# Pairing a minibinder with a strand of a transthyretin-like protein

A beta strand poses a double chemical problem. Its backbone offers hydrogen bonds to almost any partner strand, so a selective binder must also suit the side chains around it, which at this site mix greasy, aromatic and small polar groups.

The target is a transthyretin/hydroxyisourate hydrolase domain-containing protein from Actinomycetes, and the binder is an 84-residue minibinder. All structures and outcomes here are computed predictions, plausible but untested by experiment.

Target sequence: MSISVQALDGIHGRSVVGMRVGLEKHEDGVWSVVAKAKTDGTGGVGAWDTQHLTRGLYRIVFDSDYYFVGLGLSAPYPEINVLFRIRDDLDAYRIQVLISPYSYSIFCGSQD

Starting binder: SSSEEYQMFLHHGGKVLPLSLRPESPDAVAQLARFFRKAMSEMPGVPPELLLRLFDAYMKFAGVSEEDRRRAEELLREIIRESQ

Modelled complex:
């Protein structure tokens, strides 16, 4: 089981470095944090412990506001949430976000 | 499996525009162009240069061939010129 996460800056054409990213699981009406990380020099997350994750409803929370504020920019959205299901028949999940103060895009792919 | 499908969800102004792409499809470039025109029409507040970077990133993410990426970029820039 792998979850690959990456964040790219659409305005500057570069990786988003040092942005906090959380992985949360939904259980019984409650969201619980199951992993935290910061994006590295590639905009990726290298330090997730995802081997223990079971099937279910999850979300990835990107703290994009902190990143933009550090650049002296403001966006109309405070964070980016990516809702996805972990399924027993899929081994890998790839999630990439492209962010800007104007808009954001979420790219999703999975493999069995 | 040869039928990998990649999804993009473009968010702007409370709207969401989805795209599903099979990068090996012979009509992948045409699909990208149609979605690009739709994004420009429905999200005029997004700068066209940002849309170009978005599509470049998406094509790389989805594994679109270098040849098809060049063809798509050329077509997308032409669409921008037509709108000016």
């Amino acid at each position: 089981m792998s979850i690959s996460v990456q964040a790219l800056d659409g305005i500057h054409g570069r990786s988003v470095v040092g942005m906090r990213v959380g992985l949360e699981k939904h259980e019984d009406g409650v969201w619980s944090v199951v992993a935290k990380a910061k994006t590295d020099g590639t905009g990726g997350v290298g330090a997730w412990d995802t081997q223990h994750l079971t099937r279910g409803l999850y979300r990835i929370v990107f703290d994009s506001d902190y990143y933009f504020v550090g650049l002296g920019l403001s966006a109309p959205y405070p964070e980016i949430n990516v809702l996805f299901r972990i399924r027993d028949d899929l081994d890998a999940y790839r999630i990439q976000v492209l962010i800007s103060p104007y808009s954001y895009s979420i790219f999703c792919g999975s493999q069995d | 499996s040869s039928s990998e499908e990649y999804q993009m969800f473009l968010h702007h102004g409370g709207k969401v525009l989805p795209l599903s792409l099979r990068p090996e499809s012979p009509d992948a470039v045409a699909q990208l162009a149609r979605f690009f025109r739709k994004a420009m029409s429905e999200m005029p507040g997004v700068p066209p240069e940002l849309l170009l970077r978005l599509f470049d990133a998406y094509m790389k993410f989805a594994g679109v061939s270098e040849e098809d990426r060049r063809r798509a970029e050329e077509l997308l820039r032409e669409i921008i010129r037509e709108s000016q």

In the starting model, Q7, F9 and H11 on the binder's first strand pair backbone to backbone with target C108, I106 and Y104. The binder's second helix lies alongside, where L54, A57, Y58 and F61 join the strand's M8 around target F107. Each step mutates the running best and is compared with it.

## The pairing strand and its neighbours

Step 1. What is the predicted binding outcome of H11R?

Prediction: A reduction. Binder H11 pairs with the backbone of target Y104, makes a further hydrogen bond to that residue and rests against it. The arginine variant cannot be placed with confidence, so it is only an inference that a compact ring suits this spot better than a long, charged chain. The starting design remains the running best.

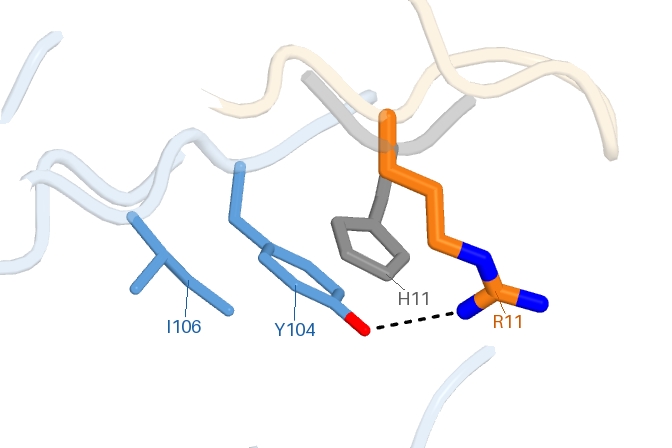
H11R near target Y104 and I106, with the old side chain in gray, the new one in orange and target residues in blue. Throughout, dashed lines are the polar contacts of just the one model drawn; the discussion ignores those that don't recur across predictions.

Step 2. In your opinion, do Q7W, F9E and Y58F together push the modelled affinity up or down?

Prediction: Up. Binder W7 keeps the backbone bond to target C108 and adds packing against C108 and G109. Binder E9 still pairs with target I106, and F58, on the helix, meets target F107 as the tyrosine did.

Elsewhere, binder E5 gains a backbone bond to target S110, while binder M8 loses touch with target S105, and binder H12 and P47 lose contacts with target Y102. The longer pairing and added packing may outweigh those losses, though no single mutation can take the credit. All three carry forward.

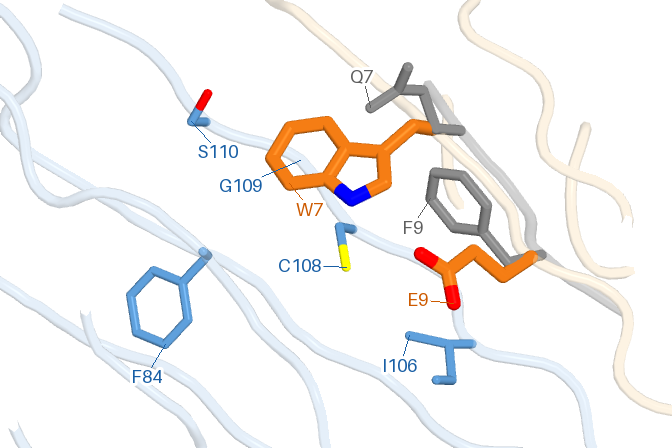
Q7W and F9E beside target F84, I106, C108, G109 and S110.

Step 3. Does combining W7E, E9Y and A57E hurt predicted binding?

Prediction: No, it helps. Binder positions 7 and 9 keep their backbone bonds, although the tryptophan's packing and the bond from binder E5 to target S110 disappear. On the helix, E57 reaches target L8 as well as F107, which alanine already touched. Binder R53 gains a hydrogen bond to the backbone of target G10, and binder L54 settles against target S105 and F107. A better-seated helix is one plausible reading, and this variant becomes the running best.

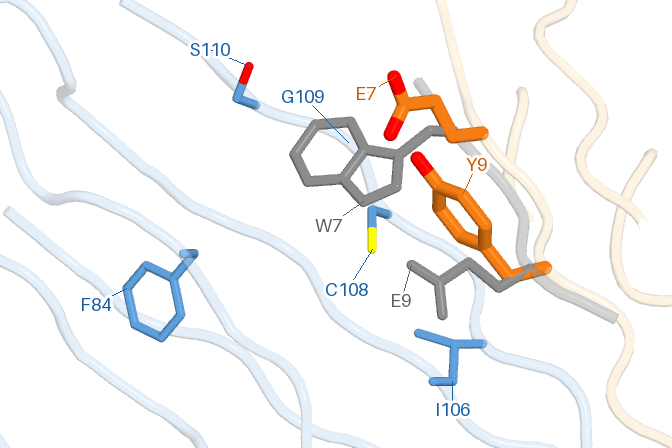
W7E and E9Y beside target F84, I106, C108, G109 and S110.

Step 4. Can the E7Q variant be expected to out-bind the running best?

Prediction: No, it roughly ties. Acid and amide both pair with target C108 through the backbone, which may be why the charge matters little. Binder Y9 picks up packing on target I106 without a clear benefit, and E7 stays.

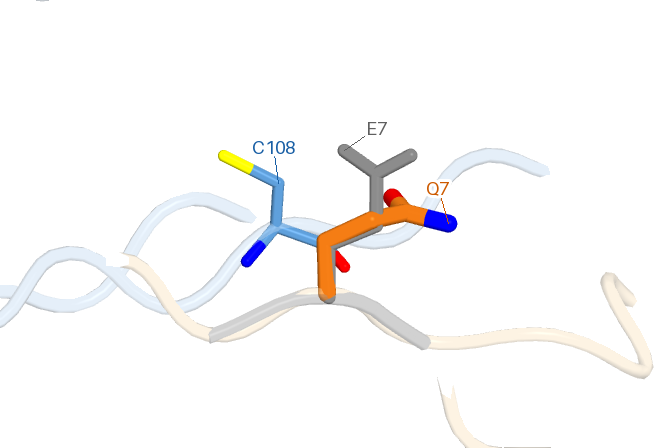
E7Q next to target C108.

## The surface around target F107

Step 5. What happens to computed binding with L10M, L54Y and F61L?

Prediction: A large reduction. In the running best, binder L10 only grazes target Y104 and S105, while binder L54 lies on target L98, S105 and F107. Binder F61 fits against target R94, Q96, F107 and C108, with a backbone hydrogen bond to R94. The variant has no reliable placement, so the blame cannot be divided, and none of its mutations is kept.

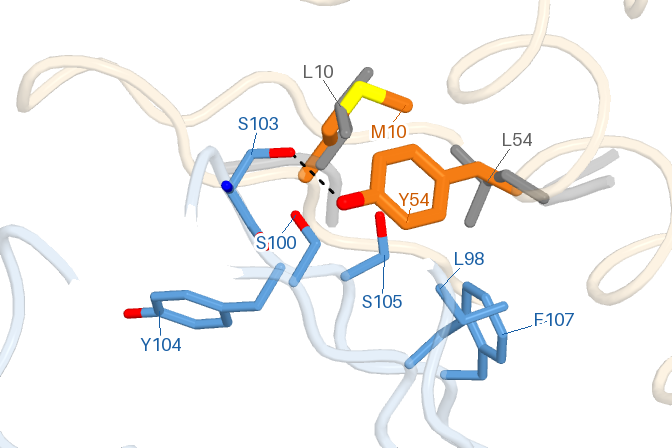
L54Y and L10M among target L98, S100, S103, Y104, S105 and F107.

Step 6. Which way would you expect Y6M, L50F and F58M to move the predicted affinity?

Prediction: Down, a long way. Binder M6 touches target G109 as the tyrosine did. Binder F50 extends the leucine's contact with target G10 to G13 and L98, and binder M58 reaches target R94, C108 and G109 besides F107. These contacts belong to a different binding pose, however, so they are not simple additions to the old interface and do not explain the loss. The running best stands.

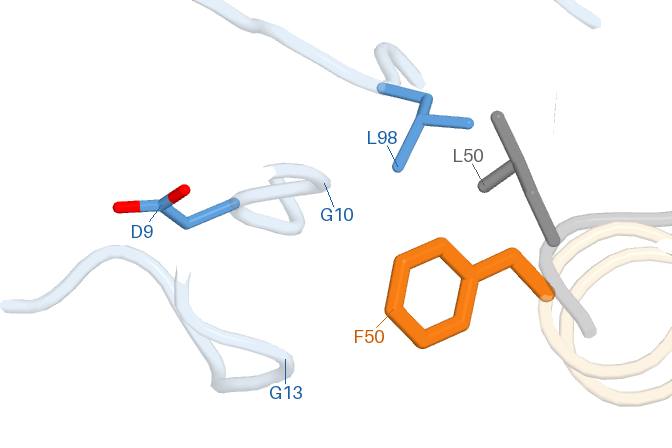
L50F near target D9, G10, G13 and L98, with the old binder laid onto the new pose.

Step 7. Does M8H hurt the modelled binding?

Prediction: Yes, badly. Binder M8 lies against target F107, and with histidine there the complex becomes uncertain. Methionine's flexible, nonpolar chain probably moulds to the aromatic ring in a way that a stiffer, more polar imidazole cannot. M8 stays.

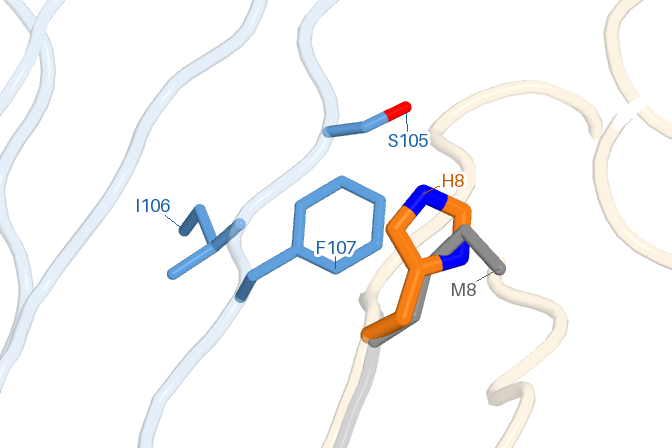
M8H beside target S105, I106 and F107.

## The strand at target Y104

Step 8. Can H11R, made this time on the design from step 3, out-bind the running best in the model?

Prediction: No, it falls far short. Binder R11 keeps the histidine's backbone pairing, extra hydrogen bond and packing with target Y104, so the contacts do not explain the drop. Arginine fares worse in both backgrounds, and H11 is retained.

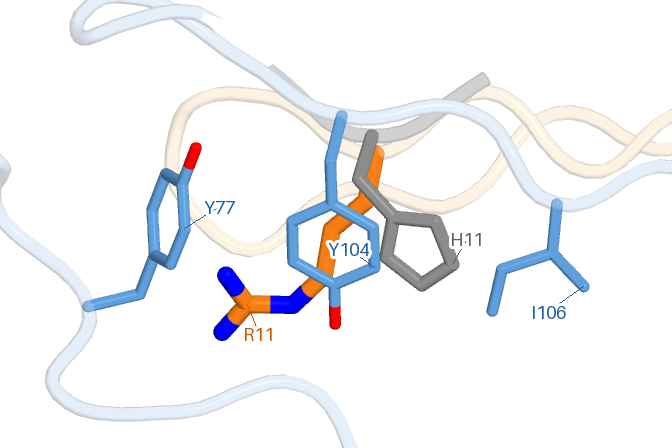
H11R with target Y77, Y104 and I106.

## Helix and strand near target R94 and F107

Step 9. What is the expected binding outcome of M8I, L10V and F61A?

Prediction: A steep reduction. The binder shifts to another pose, where V10 meets target F107 and I8 leaves that ring to brush target C108 and G109. Binder A61 only skims target R94 and Q111, in place of the phenylalanine's broad contact. Losing the packing at binder positions 8 and 61 plausibly lets the binder slip, and the variant is set aside.

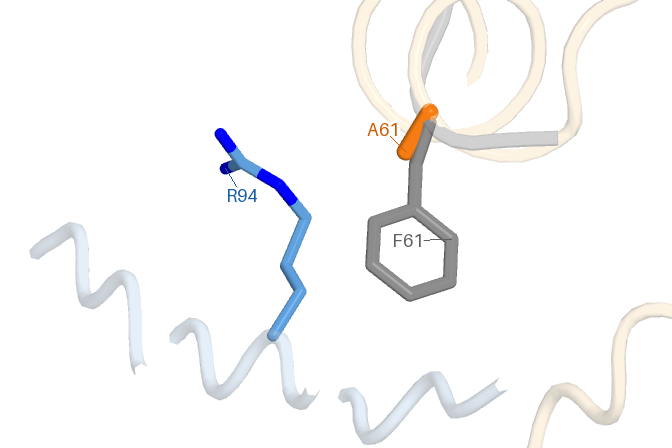
F61A near target R94, with the old binder laid onto the new pose.

Step 10. Would you say F61I pushes the computed affinity up or down?

Prediction: Sharply down. This mutation alone leaves the binder without a dependable pose. Isoleucine is still hydrophobic, so greasiness seems insufficient: the flat ring of binder F61 probably spans target R94, Q96, F107 and C108 as a shorter, branched chain cannot. F61 stays.

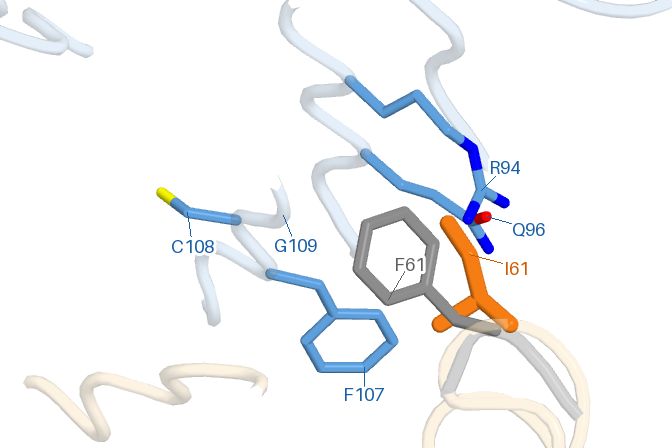
F61I among target R94, Q96, F107, C108 and G109, with the variant laid onto the earlier pose.

Step 11. Is E57D predicted to hurt binding?

Prediction: Yes, it hurts. Binder E57 rests on target L8 and F107, whereas D57 touches L98 and F107 and no longer reaches L8. The charge is unchanged, which suggests that glutamate's extra methylene supplies useful reach. E57 is kept.

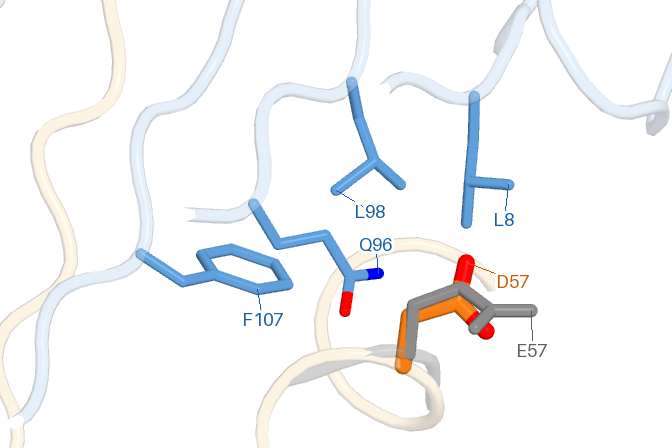
E57D with target L8, Q96, L98 and F107.

Step 12. Can a variant with Y6F, F58D and F61L beat the running best in predicted binding?

Prediction: No, it trails by a wide margin. Before the change, binder Y6 touches target G109, and binder F58 and F61 both press on target F107. Afterwards no trustworthy arrangement emerges. A carboxylate beside a nonpolar ring and the loss of the binder's ring at 61 are both likely costs, though this step cannot separate them. Nothing carries forward.

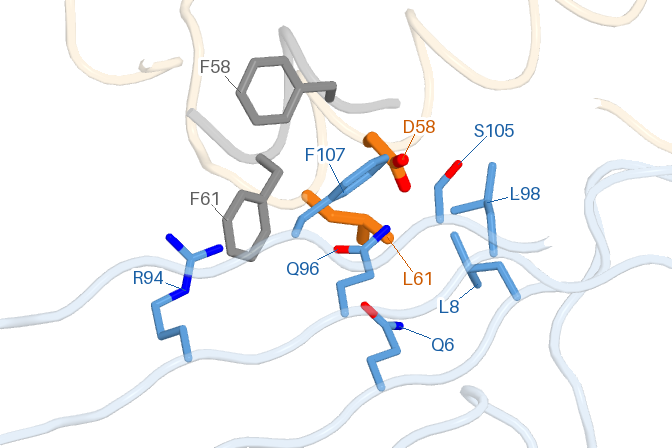
F61L and F58D near target R94, Q96, L98 and F107, with the variant laid onto the earlier pose.

Step 13. What do E7N, L54I and F58R do to modelled binding?

Prediction: They reduce it greatly. The variant's pose is unresolved, leaving only the old contacts to reason from. Binder position 7 has accepted quite different side chains, so suspicion falls more on binder L54 and F58, which both cover target F107. Isoleucine branches close to the helix backbone, and arginine brings charge to a nonpolar contact. The running best is unchanged.

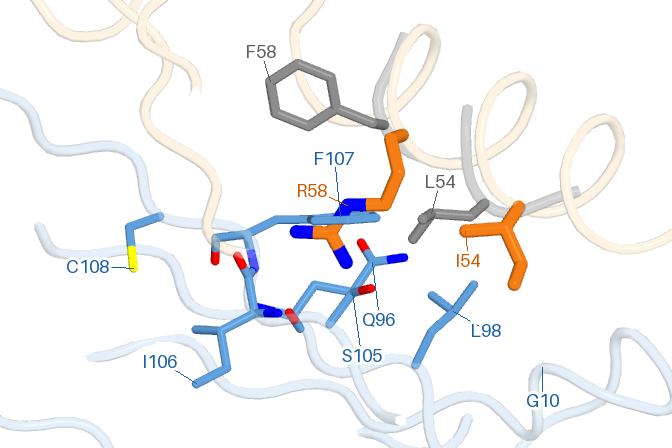
F58R and L54I near target Q96, L98, S105 and F107, with the variant laid onto the earlier pose.

Step 14. What is your view on M8H, Y9E and L50I: does the expected affinity rise or fall?

Prediction: It falls a long way. In the running best, binder M8 contacts target F107, Y9 pairs with target I106 and L50 touches target G10. The variant cannot be positioned reliably. M8H is very damaging alone in step 7 and could be enough to account for this, while the effects of the other two remain unknown. All three are dropped.

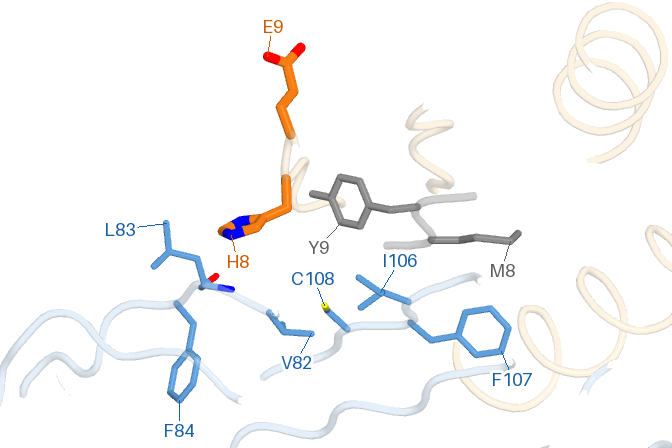
M8H and Y9E near target F84, I106, F107 and C108, with the variant laid onto the earlier pose.

## The helix over target L98 and S105

Step 15. Does L54H hurt the binder's predicted binding?

Prediction: No, it helps greatly. Binder H54 keeps the leucine's packing on target L98 and S105, trades F107 for Y104, and forms a hydrogen bond to S105. Histidine seems to suit this partly polar patch because it can both cover the surface and offer the serine a partner.

Elsewhere, binder H12 exchanges packing on target S103 for a hydrogen bond and leans on target Y102, while binder S1 gains a hydrogen bond to target D112. This variant becomes the running best.

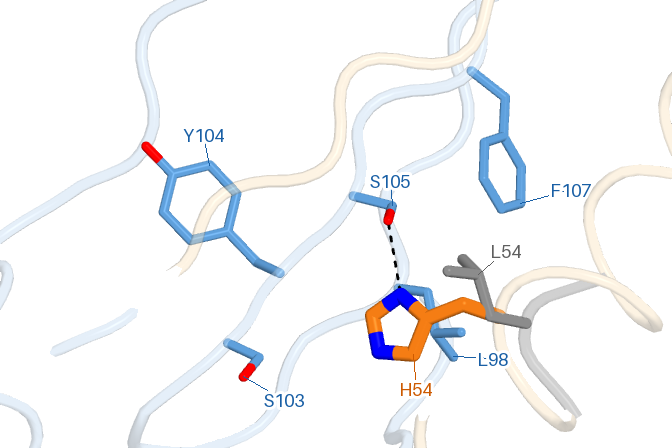
L54H among target L98, S103, Y104, S105 and F107.

Step 16. Can the variant carrying Y9A, P44K and H54F be expected to out-bind the running best?

Prediction: No, it falls far short. The pose changes, with binder A9 pairing with target C108 where Y9 paired with I106. Binder F54 leaves target S105 for L8, Q96, V97, L98 and F107, and makes a backbone hydrogen bond to Q96. Binder position 44, in a loop, has no lasting target contact either way. Losing the histidine's hydrogen bond may help the strand slide out of register, but the mutations are not tested separately. None is kept.

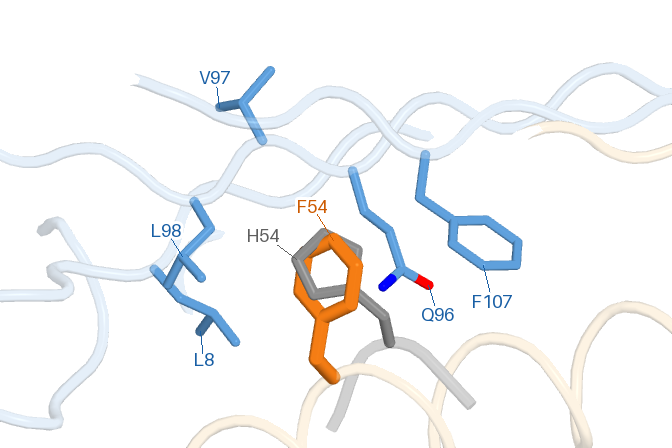
H54F near target L8, Q96, V97, L98 and F107, with the old binder laid onto the new pose.

Step 17. What is the computed binding outcome of H54Y?

Prediction: A reduction. Binder Y54 still covers target L98, Y104 and S105, and adds packing on S103 and hydrogen bonds to S100 and S103. Binder Y9 and R53 also gain hydrogen bonds, to target S105 and I11 respectively. Yet the bonds from binder position 54 to target S105 and from binder H12 to target S103 are lost. The placement of hydrogen bonds may matter more than their number, and H54 stays.

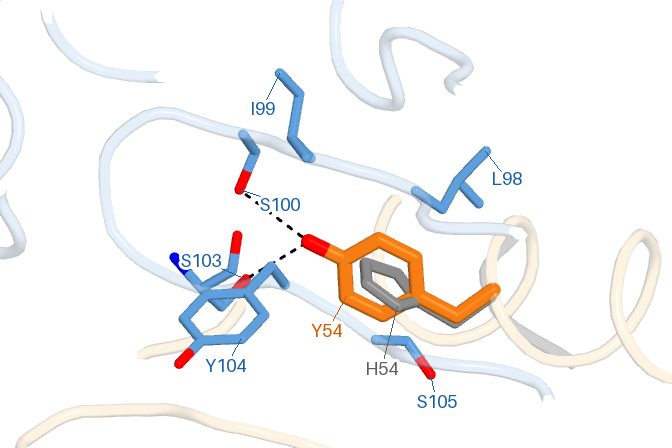
H54Y among target L98, I99, S100, S103, Y104 and S105.

## The whole interface

The overall best is the design from step 15, predicted to bind far better than the start. It differs from the start by Q7E, F9Y, L54H, A57E and Y58F.

Final binder: SSSEEYEMYLHHGGKVLPLSLRPESPDAVAQLARFFRKAMSEMPGVPPELLLRHFDEFMKFAGVSEEDRRRAEELLREIIRESQ

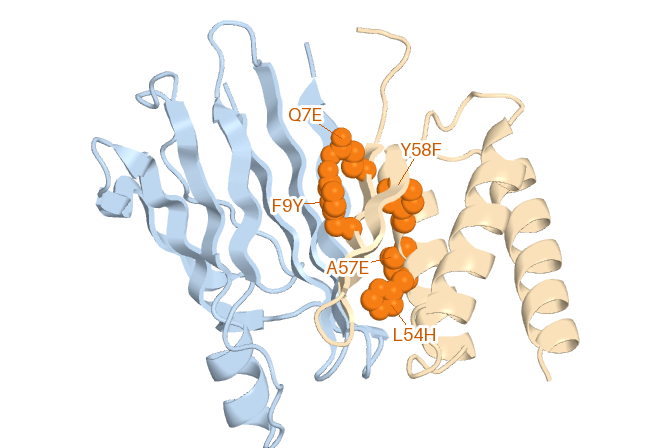
The final complex, with the target in pale blue, the binder in pale orange and side chains that differ from the start as orange spheres.

The predictions favor a binder strand whose positions 7, 9 and 11 pair with target C108, I106 and Y104. Binder positions 7 and 9 work mainly through the backbone and appear to accept varied side chains, while 11 prefers histidine to arginine.

Around target F107, they favor a flexible, nonpolar methionine at binder position 8, phenylalanines at 58 and 61, and a glutamate at 57 long enough to reach target L8. The case for binder F58 is less direct, since that position only changes alongside others. At binder position 54, they favor histidine, a compact polar ring that both packs and hydrogen-bonds to target S105.

The changes to avoid in the binder are histidine at 8, arginine at 11, tyrosine in place of histidine at 54, a shorter acid at 57, an aliphatic side chain at 61 and probably a charge at 58. Extra contacts that come with a shifted pose bring no predicted gain in these variants.